The binder covers a patch where helices, loops and strands meet on the target, an EthD domain-containing protein from Dothideomycetes.

Target sequence: MPVIYTVLYPKGSVFDADYYANKHMPMALDLLPESLLGYKVYSFPDDAPFAIQCDTEFVSDEAFAGWKDGEVGKKLLEDLKKFSTEAPVIMRRTQLASST

Starting antibody Fv: VH: EVKLHQSGAELVNPGASVKISCKAPGYNFDFAYMEWVKQRPGHGLEWIGEILPFNGDTNYNEKFKDKATFTADTSSNTAYMQLSSLTSDDSAVYYCAKNWLIYWGQGTTVTVSS VL: DIELTQSPSSMYASLGERVTITCKASQDIGKELNWFQQKPGKSPKTLIYHASTLIDGVPSRFSGSGSGQDYSLIISSLEFEDMGIYYCLQFGDTPYTFGGGTKLELK

Co-folded model of the target and the binder:
Amino acid sequence: MPVIYTVLYPKGSVFDADYYANKHMPMALDLLPESLLGYKVYSFPDDAPFAIQCDTEFVSDEAFAGWKDGEVGKKLLEDLKKFSTEAPVIMRRTQLASST
Amino acid sequence: EVKLHQSGAELVNPGASVKISCKAPGYNFDFAYMEWVKQRPGHGLEWIGEILPFNGDTNYNEKFKDKATFTADTSSNTAYMQLSSLTSDDSAVYYCAKNWLIYWGQGTTVTVSS
Amino acid sequence: DIELTQSPSSMYASLGERVTITCKASQDIGKELNWFQQKPGKSPKTLIYHASTLIDGVPSRFSGSGSGQDYSLIISSLEFEDMGIYYCLQFGDTPYTFGGGTKLELK
């Protein structure tokens, strides 16, 4: 059963949204073809407490946990230094309700 | 803004161990490295190593791998560095720093008595 | 280990003067270089991230430039509060390393 992990980057000194959307997240999808099913990247107004939200869909909670222990996970984490001064908050999201 | 708070100064005997804490309040502790740095006169600044709190993964500077041990507790947003088998060469100011050395703690002075 | 050679090691400058501090890396570090300031008895304060990005809250008189092996920190018009020691550091490859520092003193 697929699961959603919401990634939030706090508003900080620097976030390179173009790099994140056009380089970082496409690389994540290419490097995790069996784990990461897709993602959606959102920006916020300048006065918001967060700069970027990325909703990532993983095949399972185990698939999410598993990427961190391999060379692919290390590469993705090291790439953070290219686009953000801020570390993300990552939260597993459970849908409680939907009108659709 | 991330503000790192380190434990207080330590005066210790040769051969003892010391454990320095670094607390990072806020919600961004887990998914960026905590770095540790040594500063003393005549030796400049030296990177000791780093830990990723999310999974406990560590990278040590080879010079310090038998001296320093890193741990992190994500439930308390606190990282720790233990220094073992202390000698006078270990007397220094030790900093934690986060997000590839962007945000710095206030420093912890360790003094090894002679 | 990547060696960072910082120049000058110390300097005197007058208020309002343009100050340039350089940092040369022993290999290409891909702009993975920060600049920080340290005042006596104080912790480091990051000024510039990733060679050229000004950290929020740092005065706009500070700027950084460079690529490959050659990097510069520029203070466009020196102010009294800019006294202290300036360091470069690289985080491109472990172990991360620091320049020797530049002590900036008022003339």
């Amino acid at each position: 059963m697929p699961v959603i992990y919401t990634v939030l980057y706090p508003k900080g000194s620097v976030f390179d949204a173009d790099y994140y959307a056009n380089k970082h997240m496409p690389m994540a999808l290419d490097l995790l073809p069996e784990s990461l099913l897709g993602y959606k990247v959102y920006s916020f107004p300048d006065d918001a407490p967060f700069a970027i939200q990325c909703d990532t869909e993983f095949v399972s909670d185990e698939a999410f946990a598993g990427w961190k222990d391999g060379e692919v996970g290390k590469k993705l984490l090291e790439d953070l230094k290219k686009f953000s001064t801020e570390a993300p908050v990552i939260m597993r999201r459970t849908q409680l309700a939907s009108s659709t | 803004e991330v503000k790192l708070h380190q434990s207080g100064a330590e005066l210790v005997n040769p051969g003892a161990s010391v454990k320095i804490s670094c607390k990072a309040p806020g919600y961004n502790f887990d998914f960026a490295y905590m770095e540790w740095v040594k500063q003393r006169p005549g030796h400049g600044l030296e990177w000791i190593g780093e830990i990723l709190p999310f999974n406990g993964d560590t990278n040590y500077n080879e010079k310090f791998k038998d001296k320093a041990t890193f741990t992190a507790d994500t439930s308390s947003n606190t990282a720790y560095m233990q220094l073992s088998s202390l000698t006078s060469d270990d007397s220094a100011v030790y900093y934690c720093a986060k997000n590839w050395l962007i945000y710095w703690g206030q420093g912890t002075t360790v003094t090894v008595s002679s | 280990d990547i060696e960072l050679t910082q120049s000058p090691s110390s300097m005197y400058a007058s208020l309002g003067e343009r100050v340039t501090i350089t940092c040369k890396a022993s290999q290409d570090i891909g702009k993975e270089l920060n600049w920080f300031q340290q005042k006596p008895g104080k912790s480091p304060k990051t000024l510039i991230y990733h060679a050229s990005t000004l950290i929020d809250g740092v005065p706009s008189r500070f700027s950084g430039s460079g690529s490959g092996q050659d990097y510069s920190l520029i203070i466009s018009s020196l102010e009294f509060e800019d006294m202290g020691i300036y360091y470069c550091l690289q985080f491109g490859d472990t172990p991360y390393t620091f320049g020797g520092g530049t002590k900036l003193e008022l003339k």

Binder residues are marked VH or VL and numbered sequentially along each chain; unmarked residues are the target's. All structures and effects are computed, not measured, by comparing predicted interfaces. Each candidate mutates the incumbent, the best design so far.

Problem: Do VL E32S and VL Y96W strengthen predicted binding?

Solution: No, it gets far weaker, and no reliable complex emerges. VL Glu32 in CDR-L1 forms a salt bridge with Lys81, which serine cannot do. VL Tyr96 in CDR-L3 only grazes Glu78 and Lys81. Either lost charge or added bulk could be responsible.

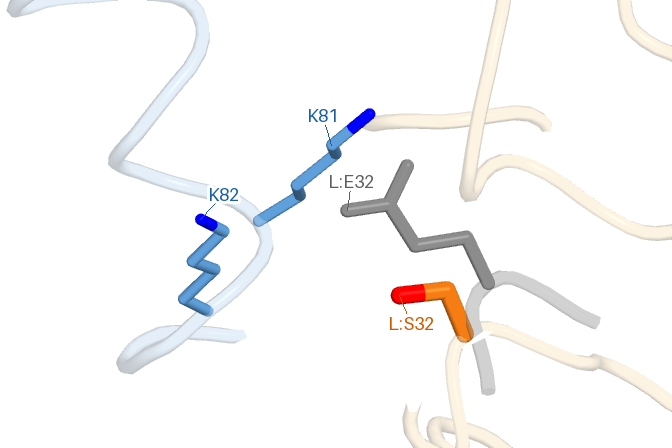
VL E32S near Lys81 and Lys82, with the old side chain gray, the new one orange and target residues blue. Throughout, dashed lines are the polar contacts of just the one model drawn; the text goes by what most predictions agree on, which may be fewer bonds.

Problem: Do VH W100H and VL Y96N leave predicted binding better or worse?

Solution: Far worse, again without a dependable pose. VH Trp100 in CDR-H3 lies against helical Glu78, Leu80 and Lys81. Smaller, more polar histidine may cover them poorly, though VL Tyr96 also loses its ring.

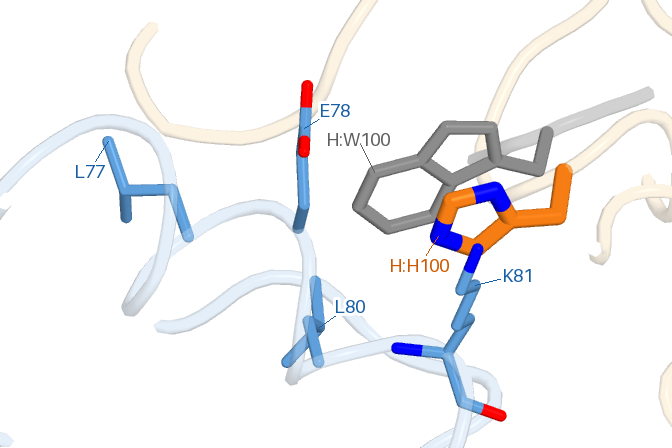
VH W100H beside Leu77, Glu78, Leu80 and Lys81.

Problem: After VH I102L and VL G92D, does predicted binding go down?

Solution: No, it stays about level, so the incumbent remains. VH Leu102 meets Thr85 as isoleucine does, and VL Asp92, like glycine, only brushes Lys81. A few contacts vanish elsewhere, including VL Glu32's salt bridge.

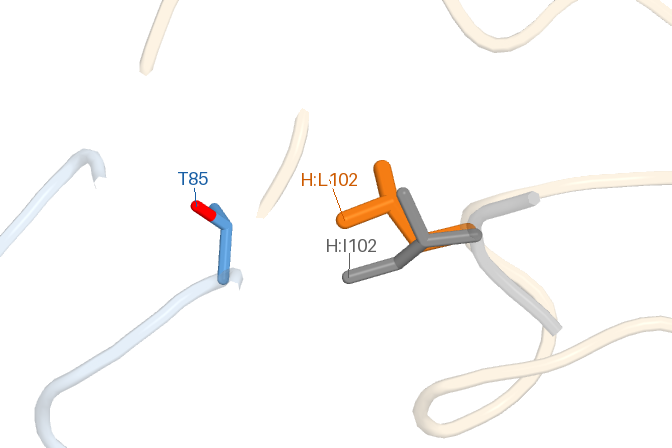
VH I102L beside Thr85.

Problem: Good or bad for predicted binding: VH A32N?

Solution: Neither, and it is not kept. Both side chains at this CDR-H1 position touch Ala87, and the added amide finds no hydrogen bond to the target.

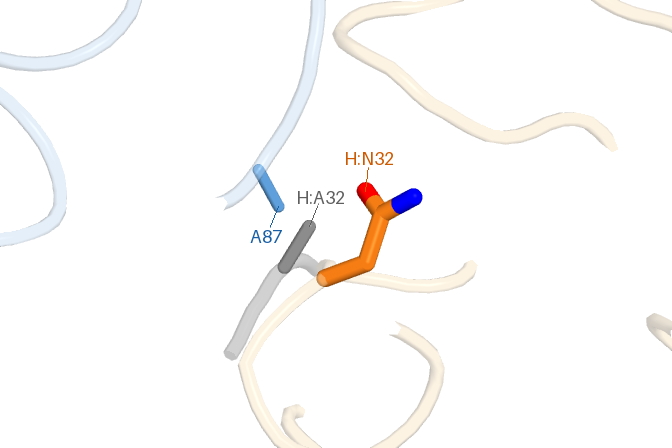
VH A32N beside Ala87.

Problem: Do VH N28T and VH A32D strengthen predicted binding?

Solution: Yes, and both enter the incumbent. VH Thr28 extends asparagine's Ala87 contact to Pro88, perhaps because its methyl group suits these nonpolar residues. VH Asp32 largely withdraws from Ala87. Elsewhere, VH Phe31 gains Leu77, VH Tyr33 gains Glu78, and VL Glu32 pairs with Lys82. The credit cannot be divided.

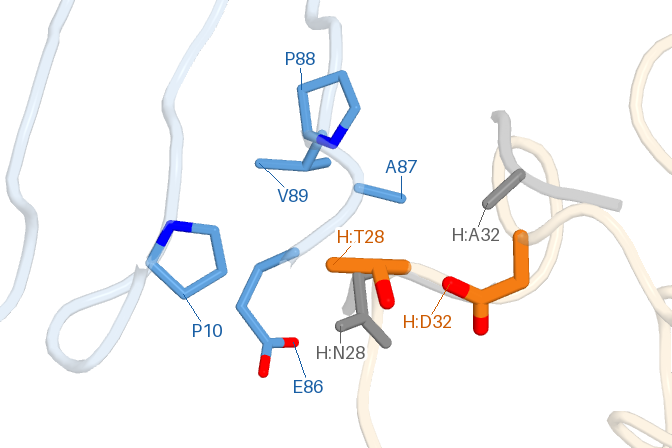
VH N28T and VH A32D near Pro10, Ala87 and Pro88.

Problem: Is predicted binding better or worse with VH T28N and VH Y33F?

Solution: Worse. VH Asn28 hydrogen-bonds to the Ala87 backbone but loses Pro88. VH Phe33 still touches Leu77 and Glu78 but lacks tyrosine's hydroxyl and its bond to the Glu78 backbone. Either loss may matter.

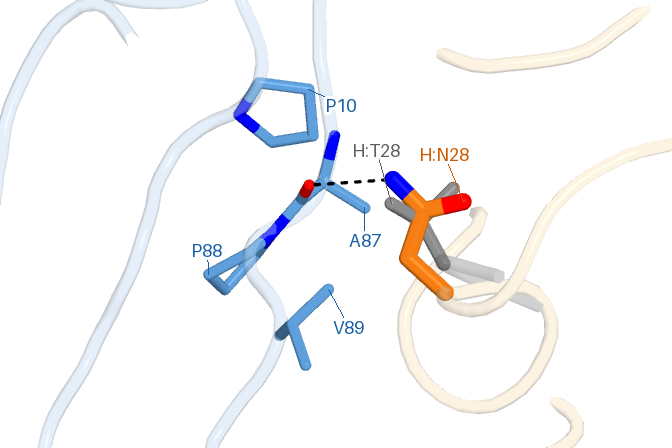
VH T28N near Pro10, Ala87 and Pro88.

Problem: Does predicted binding fall after VL D56L?

Solution: No, it rises, and the mutation is kept. In the incumbent, VL Asp56 in CDR-L2 has no stable target contact. Leucine rests against Gly12 and Ser13 and makes a backbone hydrogen bond to Ser13. A nonpolar side chain probably settles on this loop more easily than a carboxylate, which is costly to remove from water.

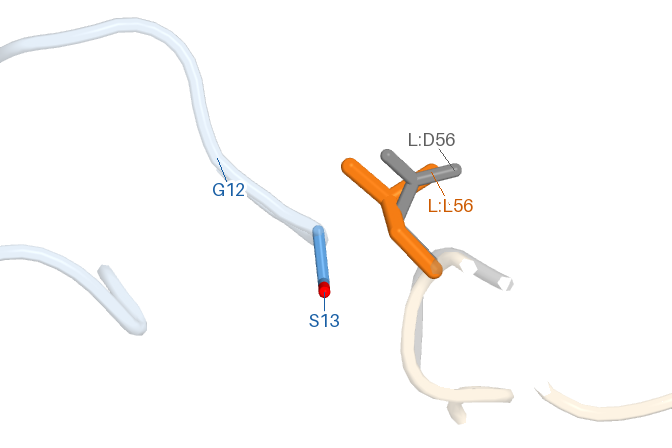
VL D56L beside Gly12 and Ser13.

Problem: Are VH T28N and VL Y96L good or bad for predicted binding?

Solution: Very bad. VH Asn28 again bonds to the Ala87 backbone but gives up Pro10 and Pro88, while VH Tyr27 loses Pro10 and Phe50. VL Leu96 drops tyrosine's faint Lys81 contact. Every replacement of VL Tyr96 so far accompanies a large decline, hinting at a structural role, but none is tested alone.

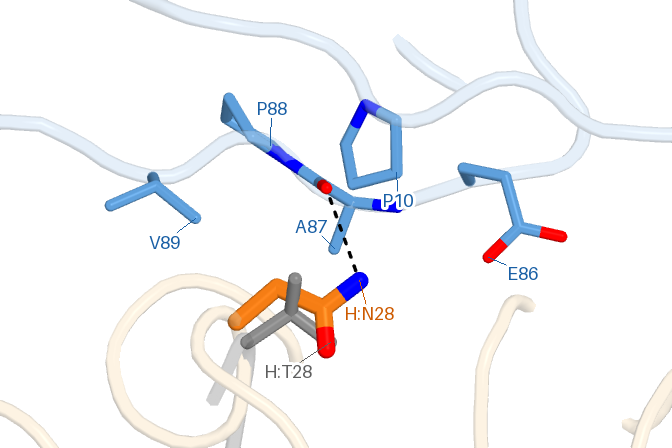
VH T28N near Pro10, Ala87, Pro88 and Val89.

Problem: Do VH T28M and VH D57E strengthen predicted binding?

Solution: No, it gets far weaker. VH Met28 trades Pro10, Ala87 and Pro88 for Val89, perhaps being too long for threonine's niche. In CDR-H2, VH Glu57 turns a marginal Lys74 contact into a salt bridge, but VH Asn59 loses its hydrogen bond to that lysine. A new salt bridge guarantees nothing.

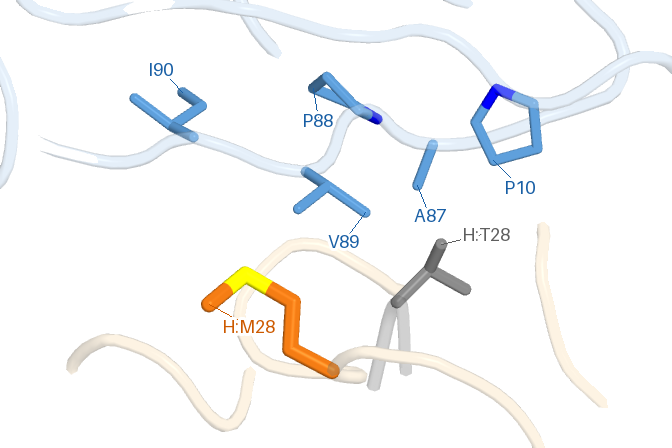
VH T28M near Pro10, Ala87, Pro88 and Val89.

Problem: Do VH Y33L and VH L52I leave predicted binding better or worse?

Solution: Neither; it looks about equal, and the incumbent stands. VH Leu33 gives up tyrosine's hold on Leu77 and Glu78, while VH Ile52 preserves leucine's Leu77 contact. Those VH Tyr33 contacts appear dispensable, at least in this pairing.

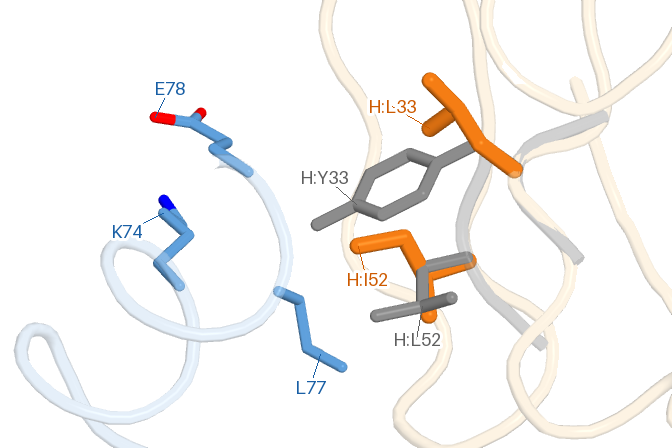
VH Y33L and VH L52I near Lys74, Leu77 and Glu78.

Problem: After VH L52F, does predicted binding go down?

Solution: Yes. The new CDR-H2 ring still meets Leu77, but VH Thr28 loses Pro88 and VH Asn59 loses its Lys74 bond. Since isoleucine appears tolerated here, the larger ring may be nudging the binder out of position.

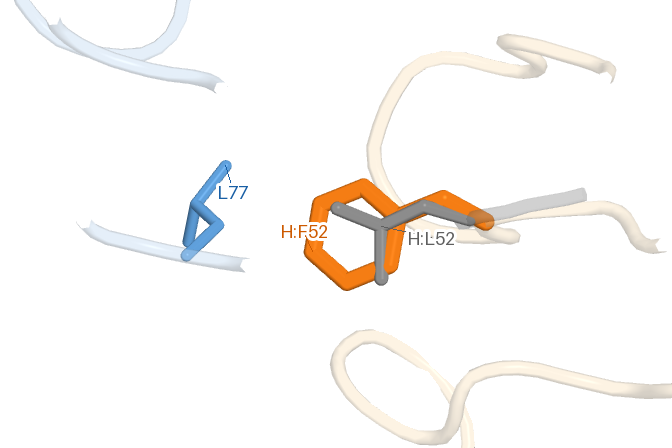
VH L52F beside Leu77.

Problem: Good or bad for predicted binding: VH Y27L with VH Y33K?

Solution: Good, and both join the incumbent. In CDR-H1, VH Leu27 keeps only Val89 of tyrosine's partners, releasing Pro10 and Phe50. VH Lys33 exchanges ring contacts and a backbone hydrogen bond for a salt bridge with Glu78. Although contacts also disappear elsewhere, matching that charge plausibly helps; neither mutation is isolated.

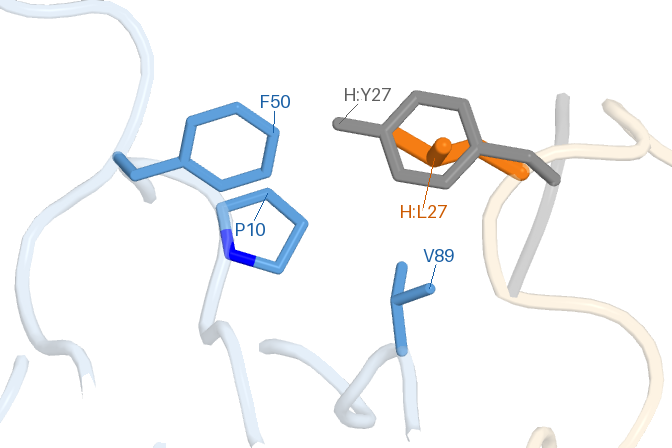
VH Y27L near Pro10, Phe50 and Val89.

Problem: Do VH L27W and VL I55D strengthen predicted binding?

Solution: No, it gets far weaker. VH Trp27 only skims Val89, which leucine contacts fully. VL Asp55 in CDR-L2 swaps isoleucine's glancing contacts with Ser13 and Thr85 for one with Val14. An ill-fitting ring or an unpaired charge could explain the decline.

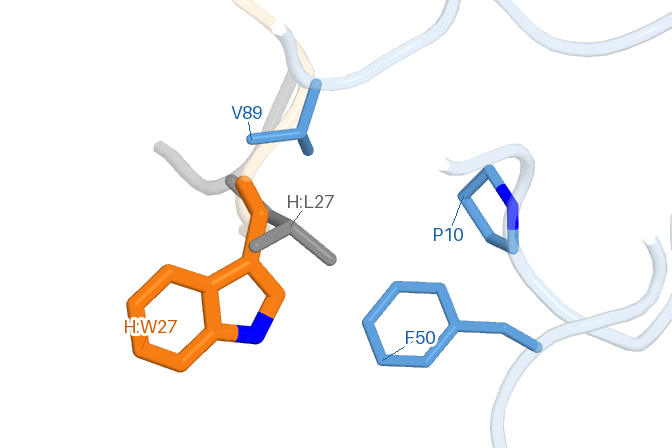
VH L27W near Pro10, Phe50 and Val89.

Problem: Is predicted binding better or worse with VH T28L and VH Y103F?

Solution: Far worse, with no trustworthy pose to inspect. Leucine may be too large for VH Thr28's place against Pro10 and Ala87. In CDR-H3, phenylalanine removes the hydroxyl of VH Tyr103, which touches and hydrogen-bonds to Glu86.

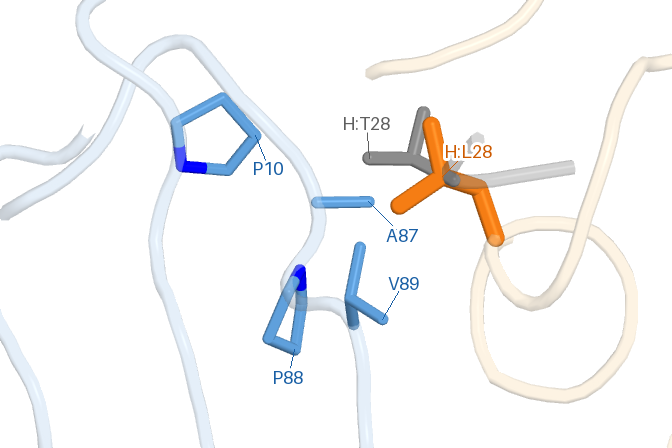
VH T28L near Pro10, Ala87, Pro88 and Val89.

Problem: Does predicted binding drop after VH T58A?

Solution: No, it stays about level, and the incumbent is unchanged. Neither side chain at this CDR-H2 position makes lasting contact with the target.

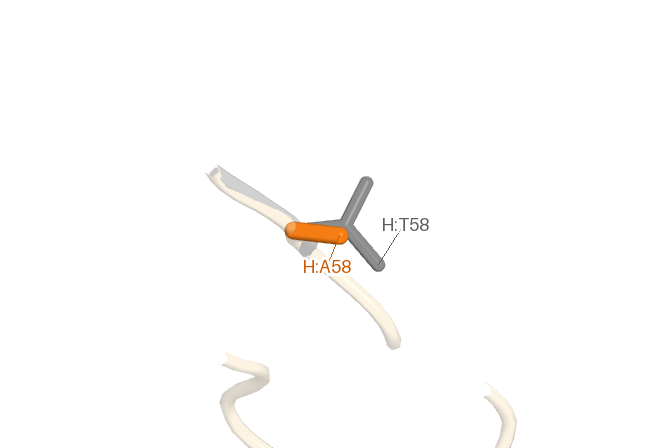
VH T58A, with no target residue close enough to be drawn.

Problem: Is VL F91W good or bad for predicted binding?

Solution: Bad. VL Trp91 in CDR-L3 keeps phenylalanine's contact and backbone hydrogen bond with Lys81. However, VL Glu32 loses Lys81, salt bridge included, and VH Trp100 loses Glu78. The larger ring probably crowds its neighbors.

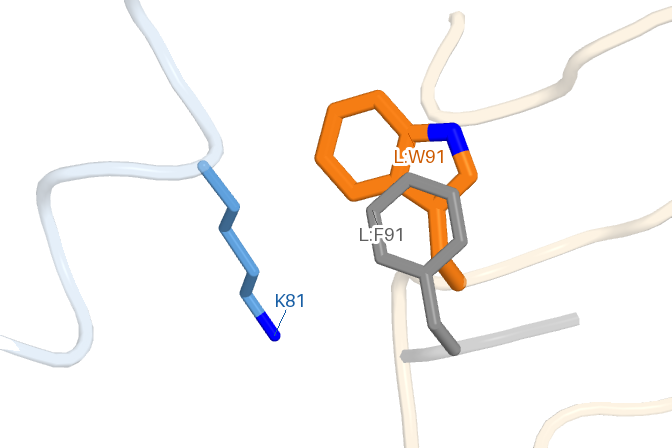
VL F91W beside Lys81.

Problem: Does VL G92Y strengthen predicted binding?

Solution: No, it stays about the same, and the mutation is not kept. VL Tyr92 turns glycine's slight Lys81 contact into a backbone hydrogen bond. The contacts do not explain why this brings no gain.

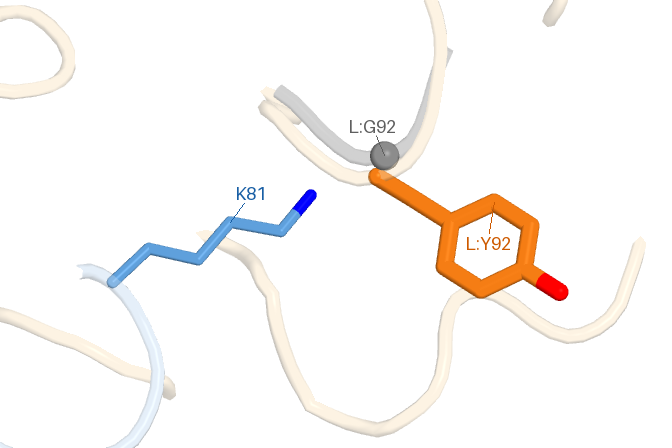
VL G92Y beside Lys81.

The best design carries VH Y27L, N28T, A32D and Y33K, plus VL D56L. It is predicted to bind far better than the start, with a confidently modelled interface.

Final sequence: VH: EVKLHQSGAELVNPGASVKISCKAPGLTFDFDKMEWVKQRPGHGLEWIGEILPFNGDTNYNEKFKDKATFTADTSSNTAYMQLSSLTSDDSAVYYCAKNWLIYWGQGTTVTVSS VL: DIELTQSPSSMYASLGERVTITCKASQDIGKELNWFQQKPGKSPKTLIYHASTLILGVPSRFSGSGSGQDYSLIISSLEFEDMGIYYCLQFGDTPYTFGGGTKLELK

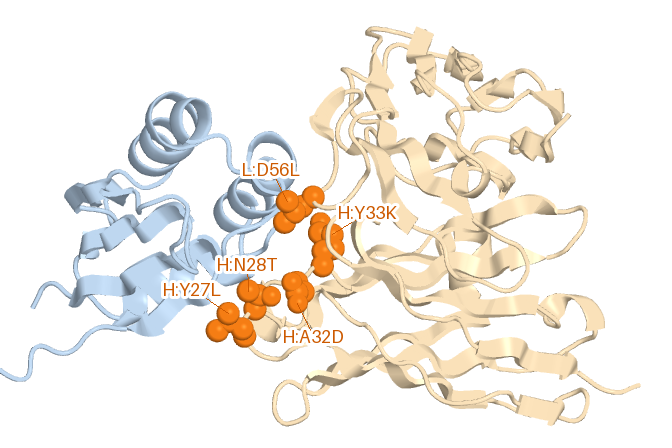
The final complex, with the target pale blue, the binder pale orange and side chains that differ from the start as orange spheres.

On the helix spanning Leu77 to Lys81, the predictions favor aromatic cover and complementary charges. VH Trp100 and VL Phe91 lie against Lys81, VL Glu32 pairs with its charge, and VL Tyr49 bonds to its backbone. VH Lys33 pairs with Glu78. Farther off, VH Phe54 and VH Asn55 hold Lys68.

From Thr85 to Ile90, they favor mostly nonpolar side chains of matching size: VH Ile102 at Thr85, compact VH Thr28 at Ala87 and Pro10, VH Leu27 at Val89, and VH Phe31 at Pro88 and Ile90. Glu86 takes a hydrogen bond from VH Tyr103, while the Ser13 loop prefers leucine to aspartate at VL 56.

The predictions argue most directly against enlarging VH Leu52 to phenylalanine or VL Phe91 to tryptophan. On evidence from paired mutations alone, they also discourage longer side chains at VH 28, tryptophan at VH 27, aspartate at VL 55, and replacing VL Glu32, VL Tyr96, VH Trp100 or VH Tyr103.